Researcher: An aspartate sits among aromatic and small polar side chains on the strands of our target, a lipocalin-like domain-containing protein from Allomuricauda. Against it we have a helical minibinder of 75 residues.

Target: MKQFVKCAMFLLALVALSCSKGDDNTDDIDLYTGQWMGNVTGDDGGTLSFFIYENGSVTGDFFTNGTQTPISTSGNVNTTGSLSITFSTNEIKGSLSGKLTETSGNGTWTITSNQTEGTWTATKK

Starting binder: SEEEVERVAKETVEEIRKILDEAIREGESKEYLRQLLFLILADVRSYFLSQGTEEARKAFELVRAGIYEMFKEIN

A model of the two together, with the target as the first chain:
């Protein structure tokens, strides 16, 4: 509440206008567009965050207790909500896949470089 | 313009660093600092990318790089 609230207010004041979401867009991909936040469980725990563009492109970050630093991710979602994300750094390689609805999503993840795996869930913000 | 993109990104990174430095000064754990940076990263991503412009995307990428450097500094 204390520092996080101050931080959010500062960023908003600095970088200008927040945008209220519009409800007039009805394209199939528009059901999924925007910011998503979630959690990972399984062989490791952590958080994930991703943004979906109107063209179905996905960009985000994957953070686990084992990585200590977020890993940049990229991927796609199709019109039926099938999500596919990959990540590859010098040290960490893996993927994340699953299914989105209009408000939530779930699926699996794997990190092949250390042979760990698990599941994820997310909600649209 | 490219100059405005760089200015906005620089100012954003500087504000984030101030927030991080204050938390460090208050004695917060490294785990707390990582969570704080990740939440800030998500908020910044949402803010810039929701604008839908190439300029905002470029600004976000510069800010992301700065936040990633802050993660490395914590570790």
């Amino acid at each position: 509440m204390k520092q996080f609230v101050k931080c959010a207010m500062f960023l908003l004041a600095l970088v200008a206008l927040s945008c209220s979401k519009g409800d007039d867009n009805t394209d199939d991909i528009d059901l999924y567009t925007g910011q998503w936040m979630g959690n990972v469980t399984g062989d490791d725990g952590g958080t994930l965050s991703f943004f979906i563009y109107e063209n179905g492109s996905v960009t985000g970050d994957f953070f686990t207790n084992g990585t200590q630093t977020p890993i940049s991710t990229s991927g796609n979602v199709n019109t039926t909500g099938s999500l596919s994300i990959t990540f590859s750094t010098n040290e960490i390689k893996g993927s994340l896949s699953g299914k989105l609805t209009e408000t939530s999503g779930n699926g699996t993840w794997t990190i092949t470089s250390n042979q760990t795996e698990g599941t994820w869930t997310a909600t649209k913000k | 313009s490219e100059e405005e993109v760089e200015r906005v990104a620089k100012e954003t990174v500087e504000e984030i660093r101030k927030i991080l430095d204050e938390a460090i000064r208050e004695g917060e754990s490294k785990e707390y600092l990582r969570q704080l940076l990740f939440l800030i990263l998500a908020d910044v991503r949402s803010y810039f990318l929701s604008q839908g412009t190439e300029e905002a995307r470029k600004a976000f990428e510069l800010v992301r790089a700065g936040i990633y450097e802050m993660f490395k500094e914590i570790n």

Modeller: That aspartate is target D61, and the binder's second and third helices lie across the strands around it. Every structure and outcome here is a computed prediction, with no measurement behind it. Each mutant is compared with the baseline, the best design so far.

Researcher: Take the binder's E to N at position 15, in helix 1. The glutamate has no steady target contact. What happens?

Modeller: The mutant scores level with the baseline and is not kept. The binder shifts, but the asparagine finds no partner either.

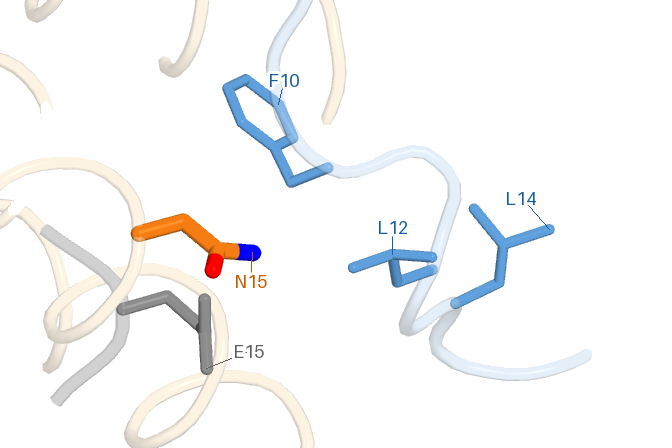
E to N at position 15 near target F10, L12 and L14, with the old side chain gray, the new one orange and target residues blue, as in all close-ups. The close-ups each come from a single predicted structure, whose polar contacts are dashed; the discussion ignores those that don't recur across predictions.

Researcher: What about E to K at position 22, L to R at position 36 and L to D at position 49? These residues respectively form a salt bridge with target K6, lie against target F4, and touch target F51 and Y53.

Modeller: Predicted affinity falls, so the baseline stands. K22 and R36 engage nothing, while D49 hydrogen-bonds to target Y53 and T59 in a shifted pose. Those bonds may not repay the lost salt bridge and hydrophobic contacts, but no one replacement can be blamed.

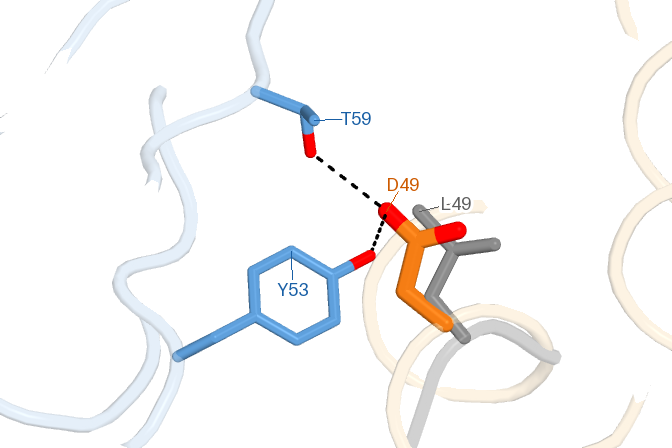
L to D at position 49 with target Y53 and T59, the old binder overlaid on the new pose.

Researcher: And L to G at position 49 alone, where the helix 2 leucine meets target F51 and Y53?

Modeller: The modelled interface improves, and this becomes the baseline. Glycine only grazes those rings, and the binder moves, losing contacts with target P70 and C7. Removing the side chain may let the helix settle differently, though the contacts don't explain the gain.

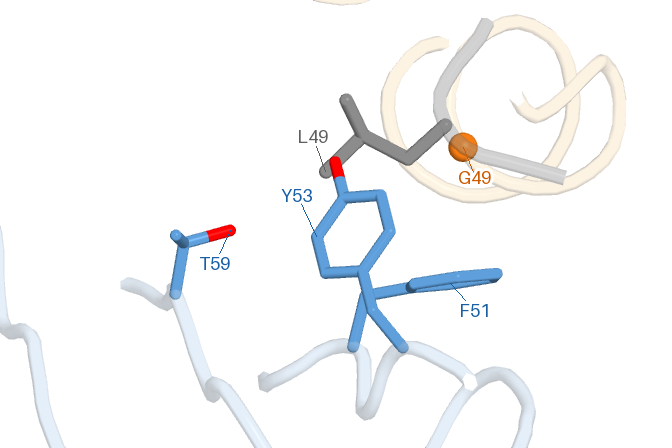
L to G at position 49 with target F51, Y53 and T59.

Researcher: How does T to V at position 12 fare? That helix 1 threonine has no lasting partner on the target.

Modeller: Predicted affinity holds steady, and the threonine stays. The pose shifts, but valine, similar in shape without the hydroxyl, also makes no steady contact.

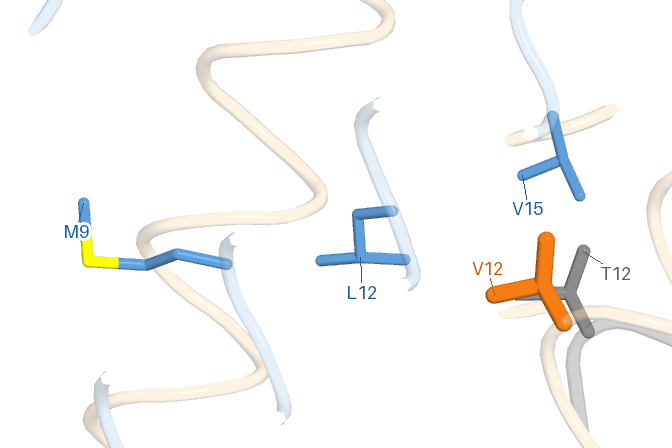
T to V at position 12 near target M9, L12 and V15.

Researcher: Consider L to F at position 41, A to T at position 56 and Y to H at position 68. L41 touches target D61, and A56 is free. Y68, in helix 3, hydrogen-bonds to target D61 and the S72 backbone and covers P70 and I71.

Modeller: This mutant scores far below the baseline and is dropped. In a shifted pose, F41 touches target D61 and P70 and T56 reaches target L12, but H68 only brushes target P70. Histidine probably cannot span the tyrosine's partners, although the other replacements may share the cost.

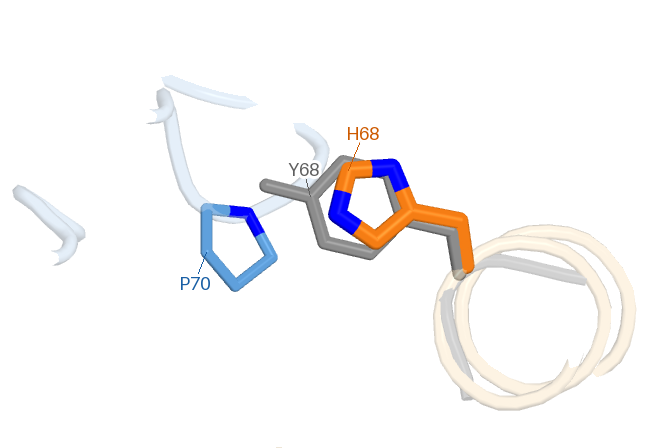
Y to H at position 68 with target P70, the old binder overlaid on the new pose.

Researcher: What of R to M at position 45, in helix 2? The arginine forms a salt bridge with target D61, hydrogen-bonds to T59 and the G60 backbone, and lies against F51.

Modeller: Predicted affinity rises sharply, giving a new baseline. Methionine lies across target S49, F50, F51, T59 and G60, and binder R64 gains a hydrogen bond to target T59. A flexible nonpolar chain likely suits this patch better than a charge that must shed water to be buried.

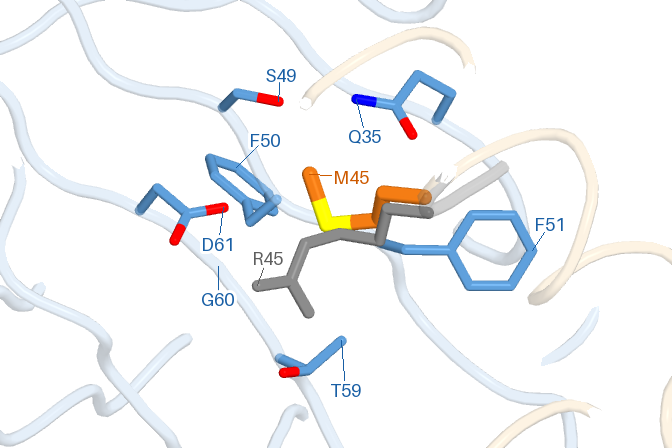
R to M at position 45 with target Q35, S49, F50, F51, T59, G60 and D61.

Researcher: Suppose we combine E to K at position 28, S to D at position 46 and G to L at position 49. E28 is a free loop residue, S46 touches target Q35 and bonds to it through the backbone, and G49 skims target F51 and Y53.

Modeller: The modelled interface neither improves nor deteriorates, so none is kept. K28 stays free, D46 adds a salt bridge with target K125, and L49 regains the aromatic contacts as the pose shifts. Effects may cancel, or glycine may matter less in this setting.

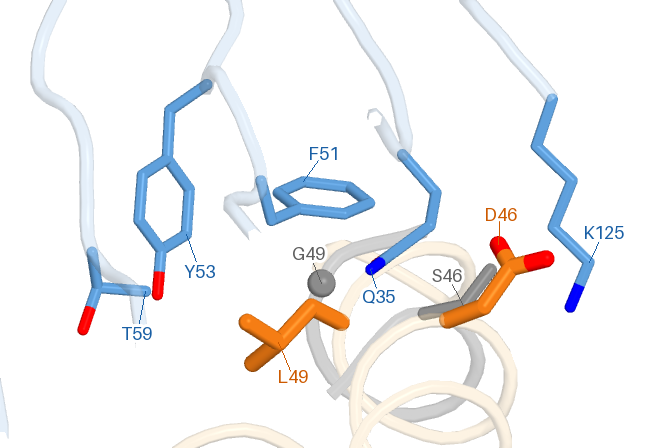
S to D at position 46 and G to L at position 49 with target Q35, F51, Y53, T59 and K125.

Researcher: At the binder's tail, N75 hydrogen-bonds to the backbone of target Q68. What does N to M at position 75 do?

Modeller: It scores about the same and is set aside. Methionine rests against target Q68 and T69, apparently an even trade for the hydrogen bond.

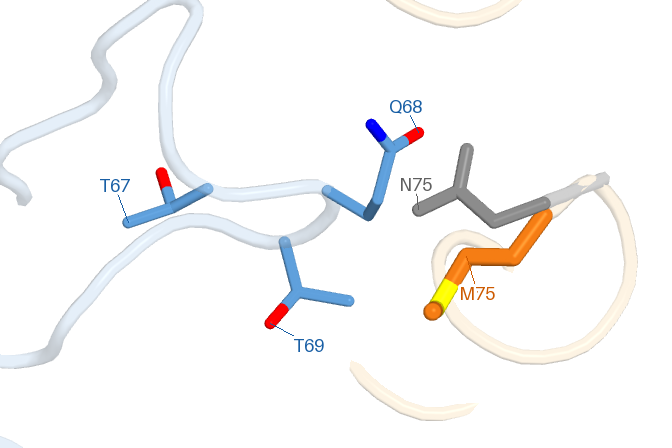
N to M at position 75 with target T67, Q68 and T69.

Researcher: Now E to F at position 15, I to Y at position 19 and R to T at position 64. In this baseline E15 touches target F10 and I19 touches target C7. R64, in helix 3, bonds to target T59 and forms a salt bridge with D61.

Modeller: The combination is predicted to destabilize the complex strongly and is discarded. F15 has no steady partner, Y19 meets target V5, and T64 hardly reaches target D61. With methionine at 45, R64 supplies the salt bridge to that aspartate, so its loss is a plausible cause, though not an isolated one.

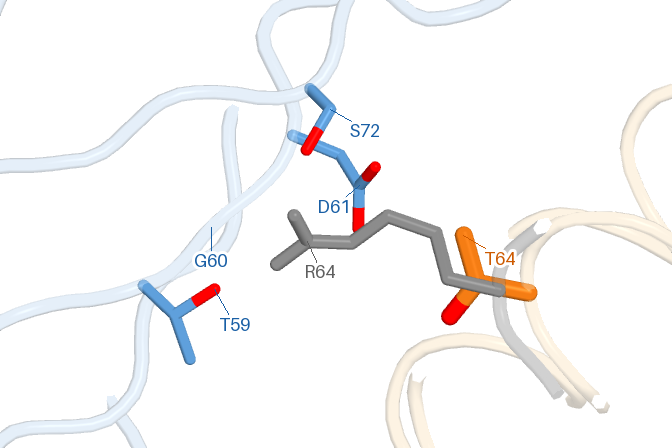
R to T at position 64 with target T59, G60, D61 and S72.

Researcher: In helix 2, L41 sits against target D61. How about L to H at position 41?

Modeller: The modelled interface deteriorates badly, and leucine stays. Histidine does gain a hydrogen bond to target D61, while helix 1 loses contacts with target F10, L14 and L17. Perhaps a polar ring is costly to bury beside an aspartate that binder R64 and Y68 already serve.

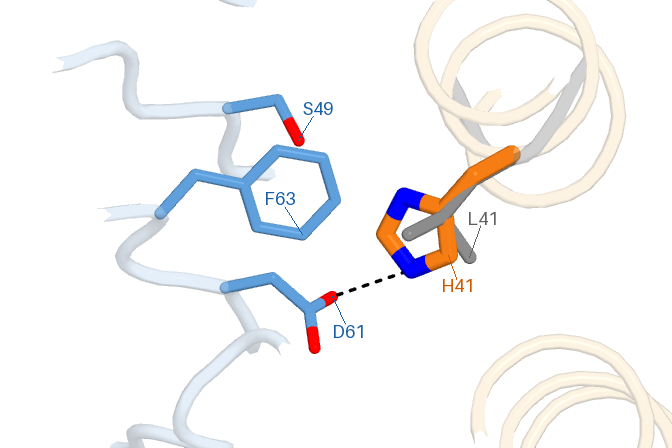
L to H at position 41 with target S49, D61 and F63, the old binder overlaid on the new pose.

Researcher: And F to W at position 38? This helix 2 ring covers target T47, L48, S49, D61 and F63.

Modeller: Predicted affinity is essentially unchanged, so phenylalanine remains. Tryptophan keeps those contacts and adds a hydrogen bond to target T47, suggesting room for either aromatic.

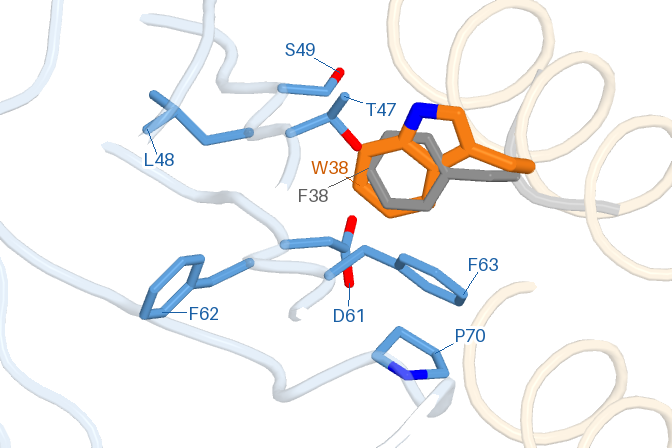
F to W at position 38 with target T47, L48, S49, D61, F62, F63 and P70.

Researcher: What comes of E to D at position 15, where the glutamate leans on target F10?

Modeller: It scores alongside the baseline and is not adopted. The shorter acid loses that contact, which seems to count for little.

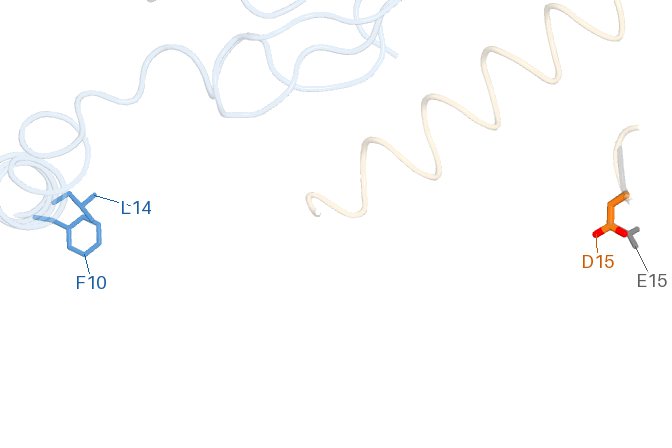
E to D at position 15 near target F10 and L14.

Researcher: And E to D at position 22, in helix 1? By now E22 only grazes target Q3.

Modeller: The modelled interface is no better or worse, and the baseline holds. Aspartate has no steady partner, but there was probably little to lose.

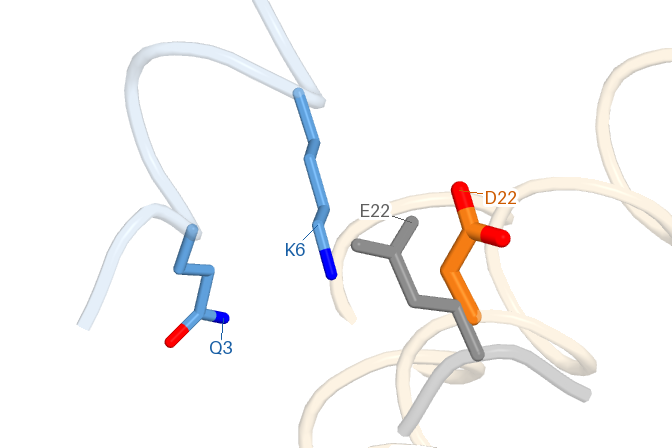
E to D at position 22 near target Q3 and K6.

Researcher: Take M to R at position 45, Q to E at position 51 and F to I at position 71. M45 covers target S49, F50, F51, T59 and G60. Binder Q51 brushes target V15, S20 and K21, and F71, in helix 3, meets target F63 and P70.

Modeller: Predicted affinity falls steeply, and all three are dropped. R45 recovers its salt bridge with target D61 but gives up target S49 and F50. E51 skims target L17, and I71 keeps only target P70. This fits the earlier preference for methionine, though the other replacements may contribute.

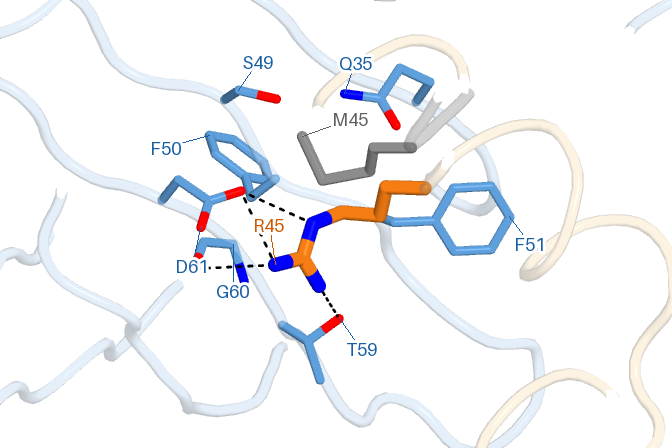
M to R at position 45 with target Q35, S49, F50, F51, T59, G60 and D61.

Researcher: How does S to Y at position 50 do? That helix 2 serine scarcely reaches target F51.

Modeller: The mutant ties with the baseline and is not kept. Tyrosine contacts target G34, Q35 and F51 and bonds to the Q35 backbone. Meanwhile binder F38 loses target L48 and F71 loses target F63, which may offset the gain.

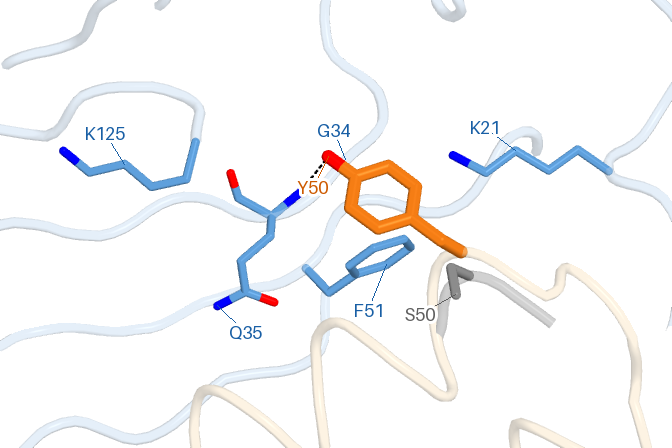
S to Y at position 50 with target K21, G34, Q35, F51 and K125.

Researcher: In helix 3, R57 lightly touches target Y53. What about R to I at position 57?

Modeller: Predicted affinity stays about level, and arginine remains. Isoleucine settles against target Y53, but the binder shifts and helix 1 loses contacts, possibly cancelling any benefit.

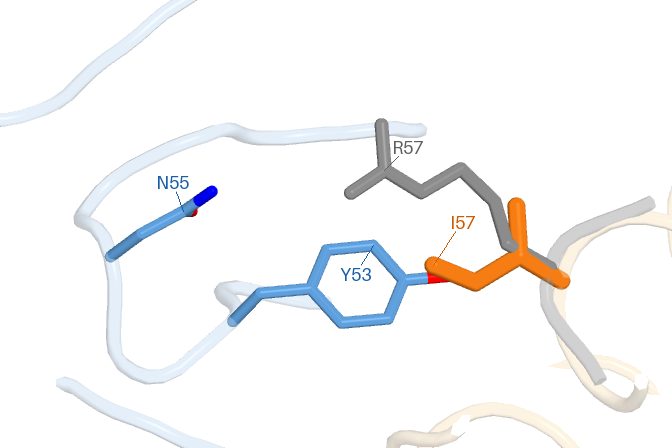
R to I at position 57 with target Y53 and N55.

Researcher: Consider I to V at position 16, S to A at position 50 and F to N at position 71. I16 has no steady target contact, binder S50 grazes target F51, and F71 lies on target F63 and P70.

Modeller: They are predicted neither to stabilize nor to destabilize the complex, and none carries forward. V16 and A50 behave like their predecessors. N71 keeps only target P70, while binder L41 picks up target F63, so the ring at 71 looks dispensable in this combination.

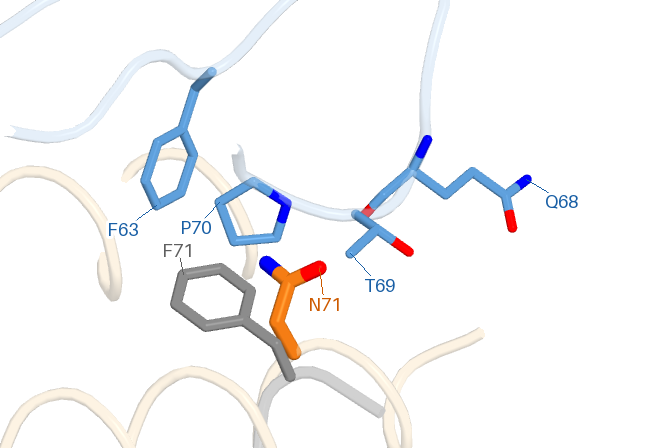
F to N at position 71 with target F63, Q68, T69 and P70.

Researcher: And R to Q at position 57, again replacing that faint contact with target Y53?

Modeller: This scores on a par with the baseline, which stays. Glutamine lies against target Y53 as isoleucine does, suggesting the position tolerates varied chemistry.

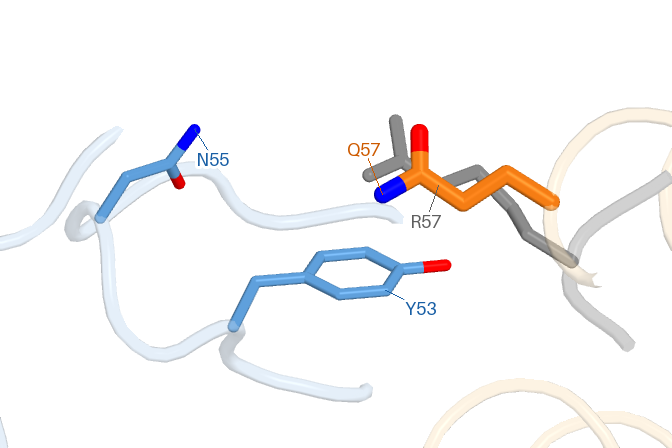
R to Q at position 57 with target Y53 and N55.

Researcher: What about E to L at position 4 and E to K at position 6, in helix 1, with I to V at position 74, in helix 3? E4 just brushes target L17, and the others have no steady target contact.

Modeller: Predicted affinity rises, and all three enter the baseline. None of the new residues holds a target contact, though binder R57 now rests on target Y53. The contacts don't explain the result. Reduced negative charge might help, but no replacement can be credited alone.

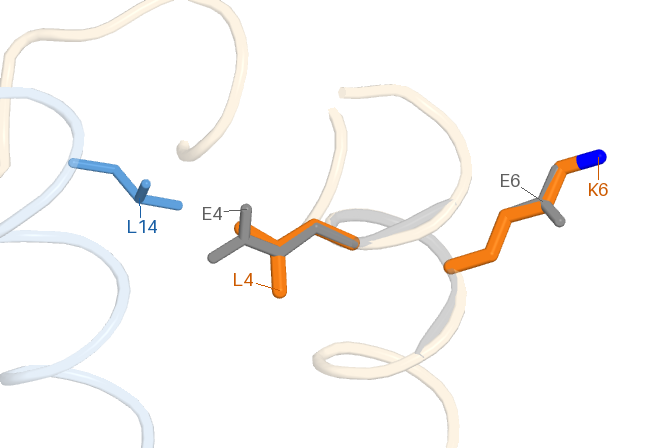
E to L at position 4 and E to K at position 6 near target L14, the old binder overlaid on the new pose.

Researcher: Which design is best overall?

Modeller: That last mutant, which carries L4, K6, M45, G49 and V74. It scores far above the start, with a confidently predicted interface.

Final binder: SEELVKRVAKETVEEIRKILDEAIREGESKEYLRQLLFLILADVMSYFGSQGTEEARKAFELVRAGIYEMFKEVN

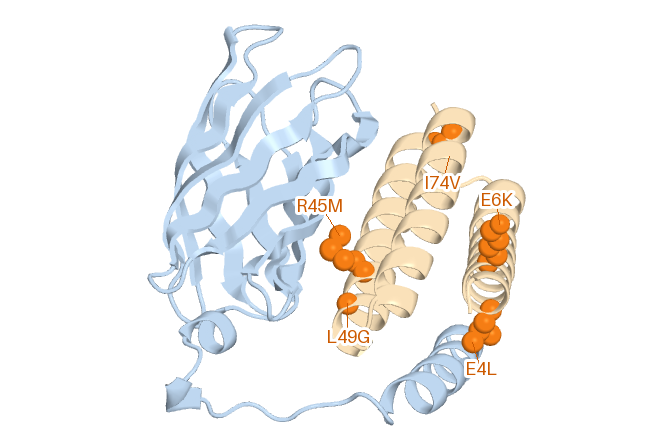
The final complex, with the target pale blue, the binder pale orange and side chains that differ from the start as orange spheres.

Researcher: So what does this target want from a binder?

Modeller: The predictions favor helices 2 and 3 lying across its strands. Helix 2 does best with methionine at 45, over target S49, F50, F51 and G60, and leucine at 41, beside target D61. Either phenylalanine or tryptophan suits 38, over target T47 and F63. Glycine helps at 49, though leucine is tolerated in one combination. Binder R34, A42 and S46 add contacts with target Q68, M37 and Q35 respectively.

Helix 3 appears to need long polar side chains for target D61 and S72, namely arginine at 64 and tyrosine at 68, although the evidence comes from combined replacements. Positions 50, 57, 71 and 75 look more permissive, and helix 1 holds no steady contact in the final model.

The predictions argue against arginine at 45, histidine at 41 and, less certainly, shortening 64 or 68. They also caution against adding hydrogen bonds or salt bridges for their own sake, since the largest predicted gain from one replacement trades both for nonpolar contact.